# Fitting a minibinder to a GreA/GreB domain protein

The target is a Colwelliaceae protein containing a C-terminal domain of the GreA/GreB transcription elongation factor family.

Target sequence: MKKPKLIISHEDYDGLHSMIENEEFAPSHALLIDELERAKTVDKVKLPSNVVRMNSTVTFTMLSTQKTFALKLVYPKDTKETGTLSILTPVGSALIGLSIGQEIEWPLGNSKTTIVHIDSIEYSE

Starting minibinder, 94 residues: NKEIKKLIKKFFKDLKNFLKEIKKEQDEKAKQLIGLLIYLLEELEEDESDNYRKTYLWIKLIYKAFKQSFPNADKKKFKKLDKILEKIKKKLNQ

Predicted complex (target, then binder):
């Protein structure tokens, strides 16, 4: 549970807060609220290119199985596009703010964690 | 308590089978999401905790992600899964 301090654009900060206010409660909400309360917000142009942000396509590996996935991190309203992953899923919540090469233990369920490795990030505009 | 556990187990089984069925007919991008959803369900199923309310919230979240990404999938199977999820909710509130 020791994800480092989140560095996030002002736009993504506001979008995540708005989403939390309008969505039915989920376990990911508490995790995201804690992350946002500790977050440093920056102008979008100052956000490092190697950091996961909303609407990034993230290639990541689940280390317990060595399975690799490539999915676009989106708000729940945008999940109709194929290849997207909602920020509110257990792994989706883990990805925001991570850097290429970073590994993070992230909670899944009540007593279990999963380990995610960030392989690459693609973001357009 | 035992009935809630049985319903949750049935939901895992039915949802995983539905996801596996859909995966066979999907392009590579859709297979990525389905694969991740199956992985998450299997990890939750192996969770040793008996906190059924938190388990319910996690499976509801995964199921919502599935429905939003594949809204045109077999409506009869969605209806069946919806009924199981509602039964779990009712038992948790008793």
């Amino acid at each position: 549970m020791k994800k480092p301090k989140l560095i996030i654009s002002h736009e993504d900060y506001d979008g995540l807060h708005s989403m939390i206010e309008n969505e039915e409660f989920a376990p990911s909400h508490a995790l995201l609220i804690d992350e946002l309360e500790r977050a440093k917000t920056v102008d979008k142009v100052k956000l490092p290119s190697n950091v996961v942000r909303m609407n990034s396509t993230v290639t990541f590996t689940m280390l317990s199985t060595q399975k690799t996935f490539a999915l676009k991190l989106v708000y729940p309203k945008d999940t109709k596009e194929t290849g997207t992953l909602s920020i509110l899923t257990p792994v989706g919540s883990a990805l925001i703010g991570l850097s290429i090469g970073q590994e993070i233990e992230w909670p899944l369920g009540n007593s279990k964690t999963t380990i995610v490795h960030i392989d690459s990030i693609e973001y357009s505009e | 308590n035992k009935e809630i556990k049985k319903l949750i187990k049935k939901f895992f089984k039915d949802l995983k089978n539905f996801l596996k069925e859909i995966k066979k007919e999907q392009d590579e991008k859709a297979k990525q999401l389905i694969g991740l959803l199956i992985y998450l369900l299997e990890e939750l199923e192996e969770d040793e905790s008996d906190n059924y309310r938190k388990t319910y919230l996690w499976i509801k979240l995964i199921y919502k992600a599935f429905k939003q990404s594949f809204p045109n999938a077999d409506k009869k199977k969605f209806k069946k899964l919806d009924k199981i999820l509602e039964k779990i909710k009712k038992k948790l509130n008793q």

The site includes a hydrophobic patch on the target's strands (Met62, Phe69, Leu71, Leu85) and loops carrying Glu23, Glu24, Pro90 and Leu108 through Lys112. The binder meets it mainly with helices 2 and 3 and the loop between them.

All structures and outcomes here are computed predictions, and none has been measured in an experiment. Every mutation is in the binder, and each mutant is built from and compared with the working design, the best one so far.

## 1. Gln32 to Trp and Trp58 to Asn

Gln32, in helix 2, lies against target Phe69 and Leu71 and hydrogen-bonds to the Ala70 backbone. Trp58, in helix 3, contacts target Pro27, Pro90 and Gly109. Can the large ring move between helices?

The pair is predicted to destabilize the complex, leaving no reliable binding pose. Asparagine probably covers the prolines poorly, though either mutation could be responsible.

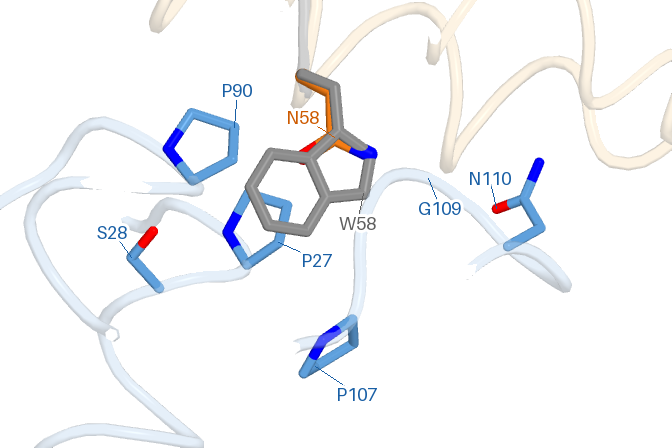
Trp58 to Asn, overlaid on the earlier pose near target Pro27 and Pro90, with the old side chain gray, the new one orange and target residues blue. Only one of the repeated predictions is pictured each time, with dashes for its possible hydrogen bonds; the discussion ignores those that don't recur across predictions.

## 2. Leu36 to His and Asp47 to Ser

Leu36, in helix 2, rests on target Phe60, Phe69, Leu71 and Leu85, while loop residue Asp47 hydrogen-bonds to target Asn110 and Ser111. How do histidine and serine compare?

They are predicted to destabilize the complex, and the binder's placement becomes uncertain. Polar histidine may suit the hydrophobic patch poorly, and serine may not reach aspartate's partners.

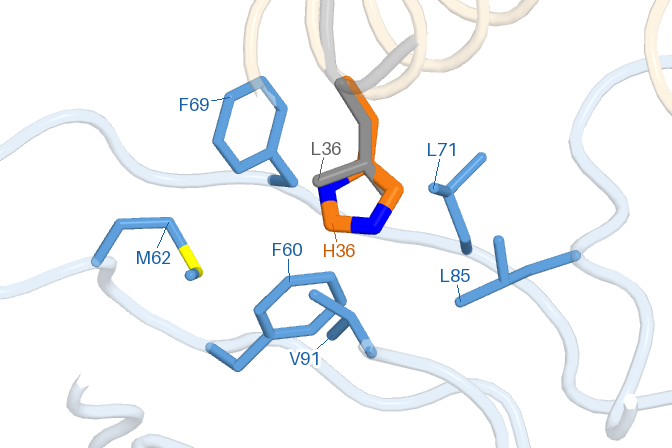
Leu36 to His, overlaid on the earlier pose beside target Phe60, Phe69, Leu71 and Leu85.

## 3. Asp47 to Ser and Gln68 to Asn

Asp47 bonds to the target's Asn110 loop, and Gln68, in helix 3, grazes target Pro76, Thr79 and Lys80. What happens when both are shortened?

The prediction is a destabilized complex with no dependable pose. Both serine mutants fare worse, hinting that the aspartate matters, but neither isolates it.

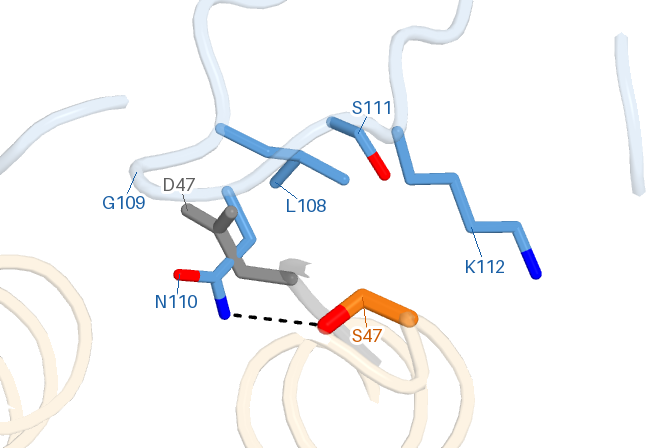
Asp47 to Ser beside target Asn110 and Ser111.

## 4. Leu40 to Lys and Glu46 to Arg

In helix 2, Leu40 touches target Leu108, and Glu46 forms a salt bridge with target Lys112. Does positive charge suit these positions?

These mutations are predicted to destabilize the complex. No clear pose emerges, but burying lysine against leucine is likely costly, and arginine may repel target Lys112.

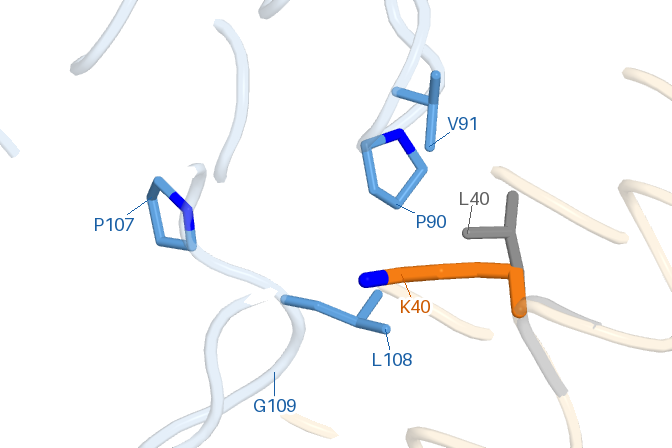
Leu40 to Lys, overlaid on the earlier pose near target Val91 and Leu108.

## 5. Glu46 to Lys and Lys54 to Met

Glu46 pairs with target Lys112, and Lys54, in helix 3, leans on target Asn110. What if one charge is reversed and the other removed?

Predicted stability is about unchanged, so the start remains the working design. The salt bridge disappears, while Met54 reaches target Pro27 as well as Asn110. Either the bridge contributes little or the changes offset each other.

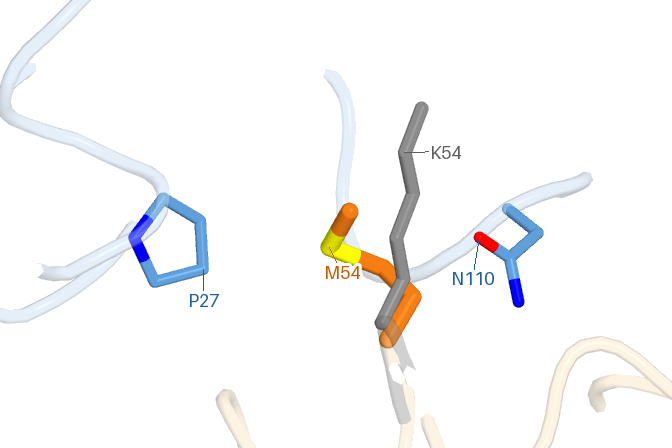
Lys54 to Met beside target Pro27 and Asn110.

## 6. Gln68 to Arg

Gln68 only brushes target Pro76, Thr79 and Lys80. What does a longer, charged side chain do here?

Arginine is predicted to destabilize the complex. Without a trustworthy pose, there are no contacts to explain why.

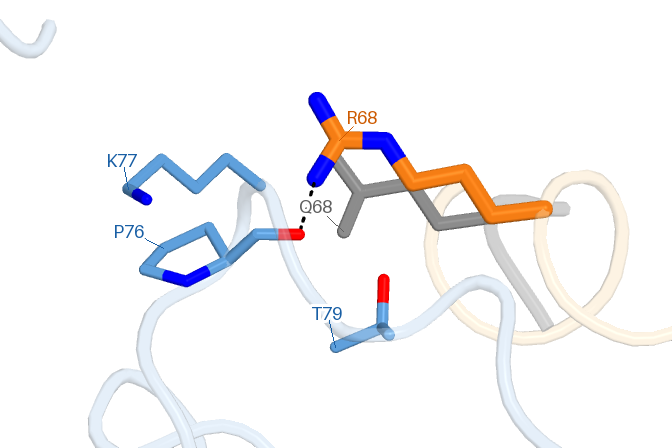
Gln68 to Arg near target Pro76, Lys77 and Thr79.

## 7. Tyr39 to Trp

Tyr39, in helix 2, sits against target Met62 and Thr65 and hydrogen-bonds to target Ser64 and Thr114. Would a larger ring fit?

Tryptophan is predicted to destabilize the complex, and the pose is unresolved. The missing hydroxyl, the added bulk or both may be the cause.

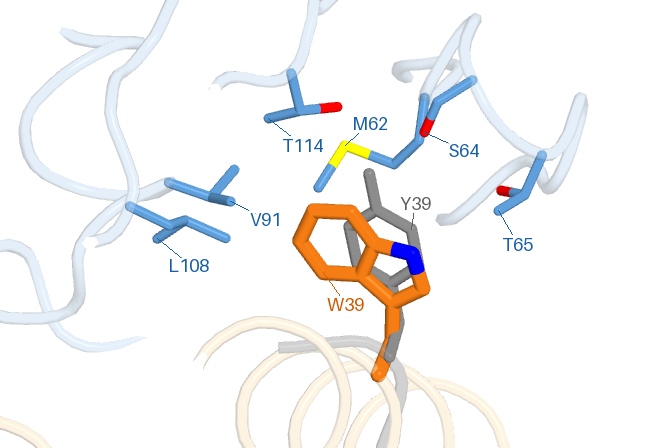
Tyr39 to Trp among target Met62, Ser64, Thr65 and Thr114.

## 8. Lys54 to Met and Gln68 to Arg

Lys54 contacts target Asn110, and Gln68 skims the target's Pro76 loop. How do these two mutations behave together?

The combination is predicted to stabilize the complex greatly and becomes the working design. Met54 touches target Pro27 and Asn110, while Arg68 rests on target Pro76 and forms a salt bridge with Glu23. Binder Lys64 switches from target Glu23 to Glu24, and binder Ala30 and Asn51 gain hydrogen bonds to target Thr82 and Asn110, respectively. Neither mutation brings a gain in its earlier mutant, so they may cooperate in seating the binder.

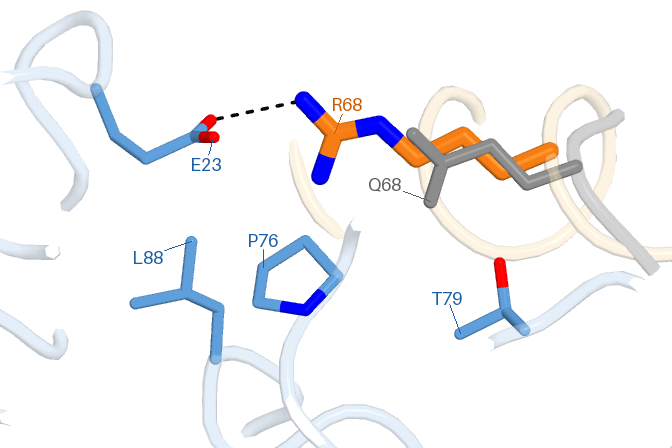
Gln68 to Arg beside target Glu23 and Pro76.

## 9. Asp27 to Gln and Leu57 to Pro

Loop residue Asp27 hydrogen-bonds to target Thr82, and Leu57, in helix 3, lies on target Pro27. Can glutamine and proline take their places?

A large destabilization is predicted, with no credible pose. Proline lacks a backbone amide hydrogen and probably disrupts the helix, although losing Asp27 may also count.

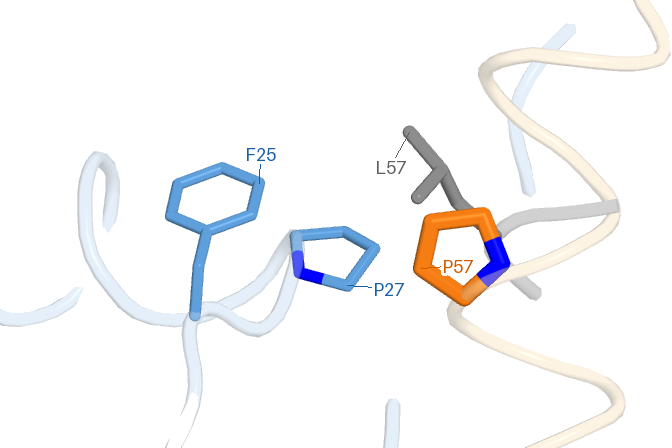
Leu57 to Pro near target Phe25 and Pro27.

## 10. Leu33 to Ile and Arg68 to Tyr

Leu33, in helix 2, lightly touches target Leu71, Thr84 and Leu85, while Arg68 engages target Glu23 and Pro76. How do a leucine isomer and an aromatic ring fare?

They are predicted to destabilize the complex severely, leaving its geometry uncertain. Isoleucine is less suited to helices, and tyrosine may fit poorly, but their effects cannot be separated.

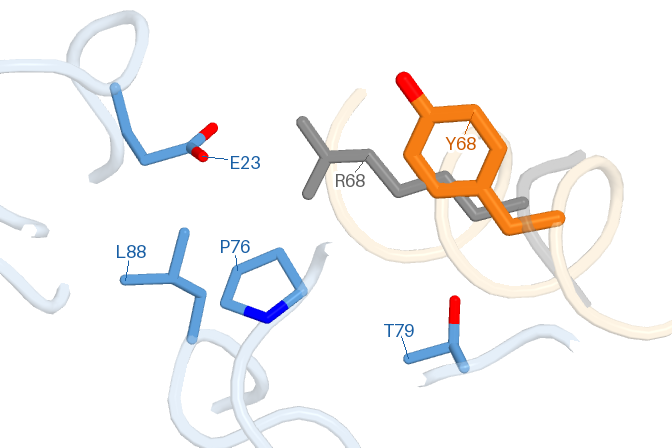
Arg68 to Tyr near target Glu23 and Pro76.

## 11. Arg68 to Gly

Arg68 pairs with target Glu23 and lies against Pro76. What follows from removing its side chain?

Glycine is predicted to destabilize the complex. It just grazes target Thr79 and Lys80, and the binder's contacts with target Thr82 vanish along with the salt bridge. Its flexibility may loosen helix 3 and shift the binder.

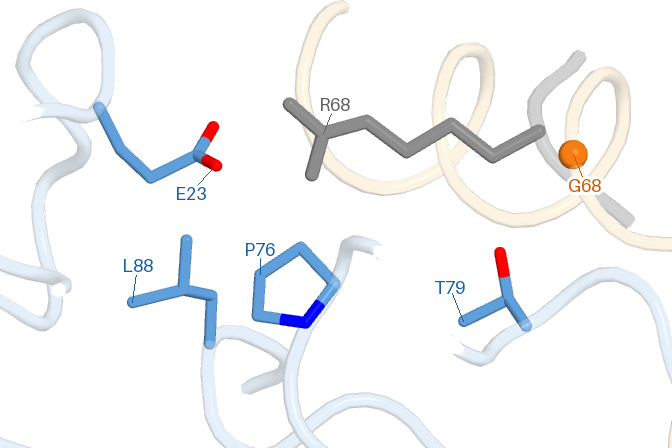
Arg68 to Gly near target Glu23, Pro76 and Thr79.

## 12. Leu61 to Ala

Leu61, in helix 3, presses against target Ala26 and Leu88. What does trimming it to a methyl group do?

Alanine is predicted to stabilize the complex and is carried forward. Ala61 meets target Pro90, while binder Tyr39, Leu40 and Ala65 gain contacts with target Phe69, Val91 and Thr89, respectively. Although Tyr39 loses its bond to target Thr114, the smaller residue seems to let both helices settle closer.

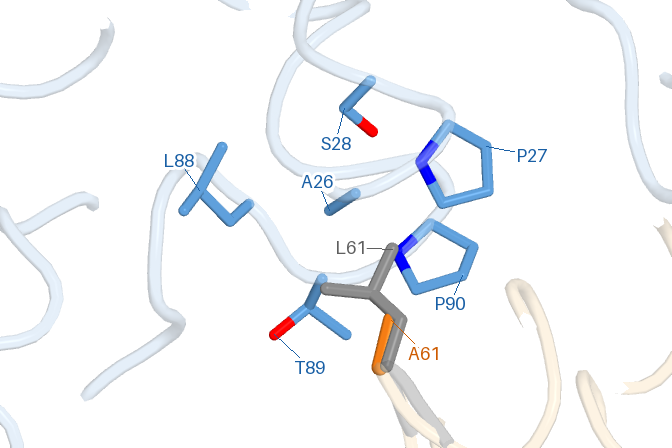
Leu61 to Ala among target Ala26, Leu88 and Pro90.

## 13. Gly35 to Tyr and Leu36 to Trp

Gly35, in helix 2, scarcely reaches target Phe69, while Leu36 fills the hydrophobic patch beside it. Is there room for two aromatic rings?

The mutant is predicted to destabilize the complex strongly and has no convincing pose. Crowding against the target's strands is a plausible cause.

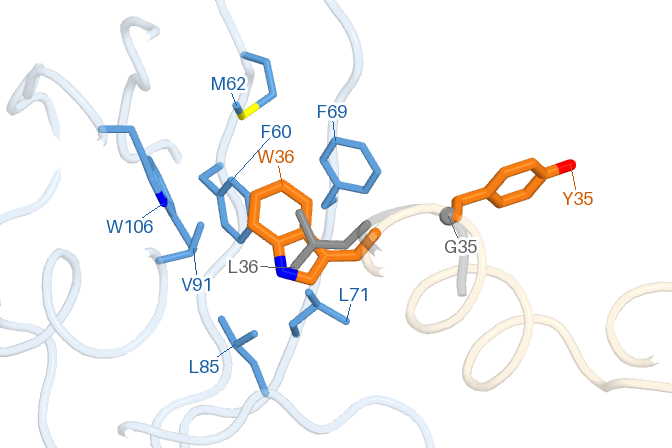
Gly35 to Tyr and Leu36 to Trp near target Phe60, Phe69 and Leu71.

## 14. Gly35 to Ser and Trp58 to Tyr

Gly35 lies at the edge of target Phe69. Trp58 covers target Pro27, Pro90 and Pro107 through Gly109, hydrogen-bonding to the Gly109 backbone. What if one grows and the other shrinks?

Together they are predicted to stabilize the complex, and both join the working design. Ser35 contacts target Phe69, and binder Tyr39 gains a hydrogen bond to target Thr65. Tyr58 keeps most of the ring contacts, losing target Pro107 and the backbone bond. Serine may fill a small gap or steady the helix, but neither mutation can be credited alone.

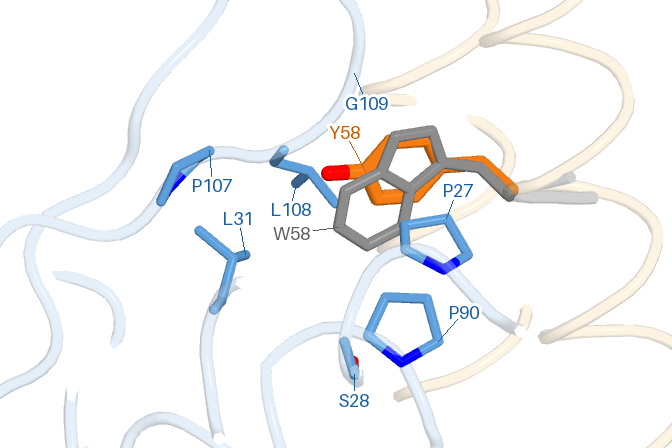
Trp58 to Tyr among target Pro27, Pro90, Leu108 and Gly109.

## 15. Tyr58 to Lys and Ala61 to Glu

Tyr58 lies against target Pro27, Pro90, Leu108 and Gly109, and Ala61 also touches Pro90. Can charged residues serve here?

The pair is predicted to destabilize the complex sharply. Lys58 hydrogen-bonds to the backbone of target Leu108 and Gly109, and Glu61 to target Ser28. These bonds probably cannot repay the loss of the ring and the cost of shielding charges from water.

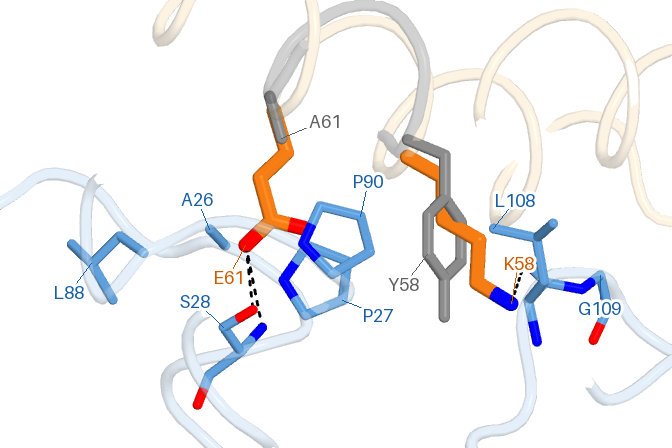
Tyr58 to Lys and Ala61 to Glu near target Ser28, Pro90 and Gly109.

## 16. Arg68 to Asp

Arg68 still contacts target Glu23 and Pro76. What does reversing its charge do?

Predicted stability stays about level, and the working design keeps arginine. Asp68 only brushes target Thr79, and binder Lys64 loses its salt bridge to target Glu24. The contacts do not explain this tolerance, but both bridges appear dispensable in this background.

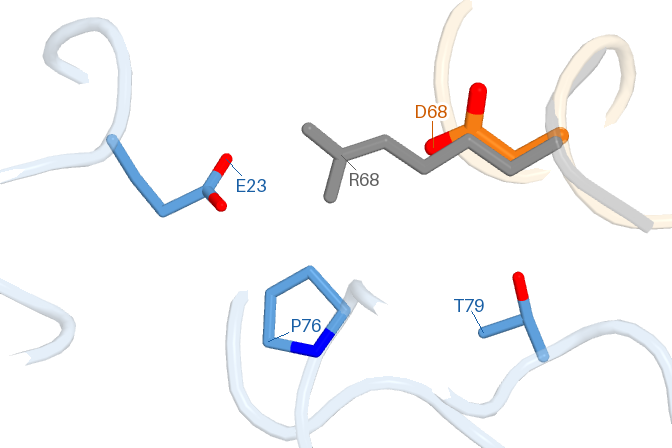
Arg68 to Asp near target Glu23, Pro76 and Thr79.

## What this target wants from a binder

The best design carries Gly35 to Ser, Lys54 to Met, Trp58 to Tyr, Leu61 to Ala and Gln68 to Arg. Its complex is confidently modelled and predicted to be far more stable than the starting one.

Final sequence: NKEIKKLIKKFFKDLKNFLKEIKKEQDEKAKQLISLLIYLLEELEEDESDNYRMTYLYIKAIYKAFKRSFPNADKKKFKKLDKILEKIKKKLNQ

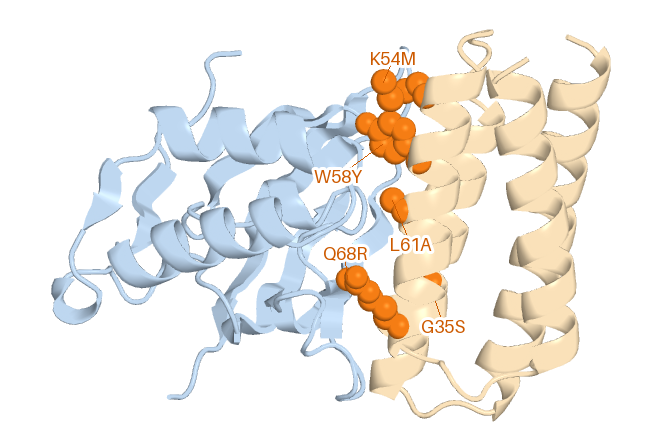
The final complex, with the target pale blue, the binder pale orange and side chains that differ from the start as orange spheres.

On binder helix 2, the predictions favor leucines at 36 and 40 against the target's hydrophobic surface, tyrosine over tryptophan at 39, and a small residue at 35. On helix 3, they favor an aromatic ring at 58 against target Pro27 and Pro90, with alanine at 61. Between the helices, binder Asp47 supplies hydrogen bonds to target Asn110 and Ser111.

Binder Met54 and Arg68 help when introduced together, though the value of arginine depends on the surrounding sequence. Judging mostly from paired mutations, the predictions disfavor charge at binder positions 40, 58 and 61, bulky rings at 35 and 36, and helix-weakening residues such as proline at 57 or glycine at 68.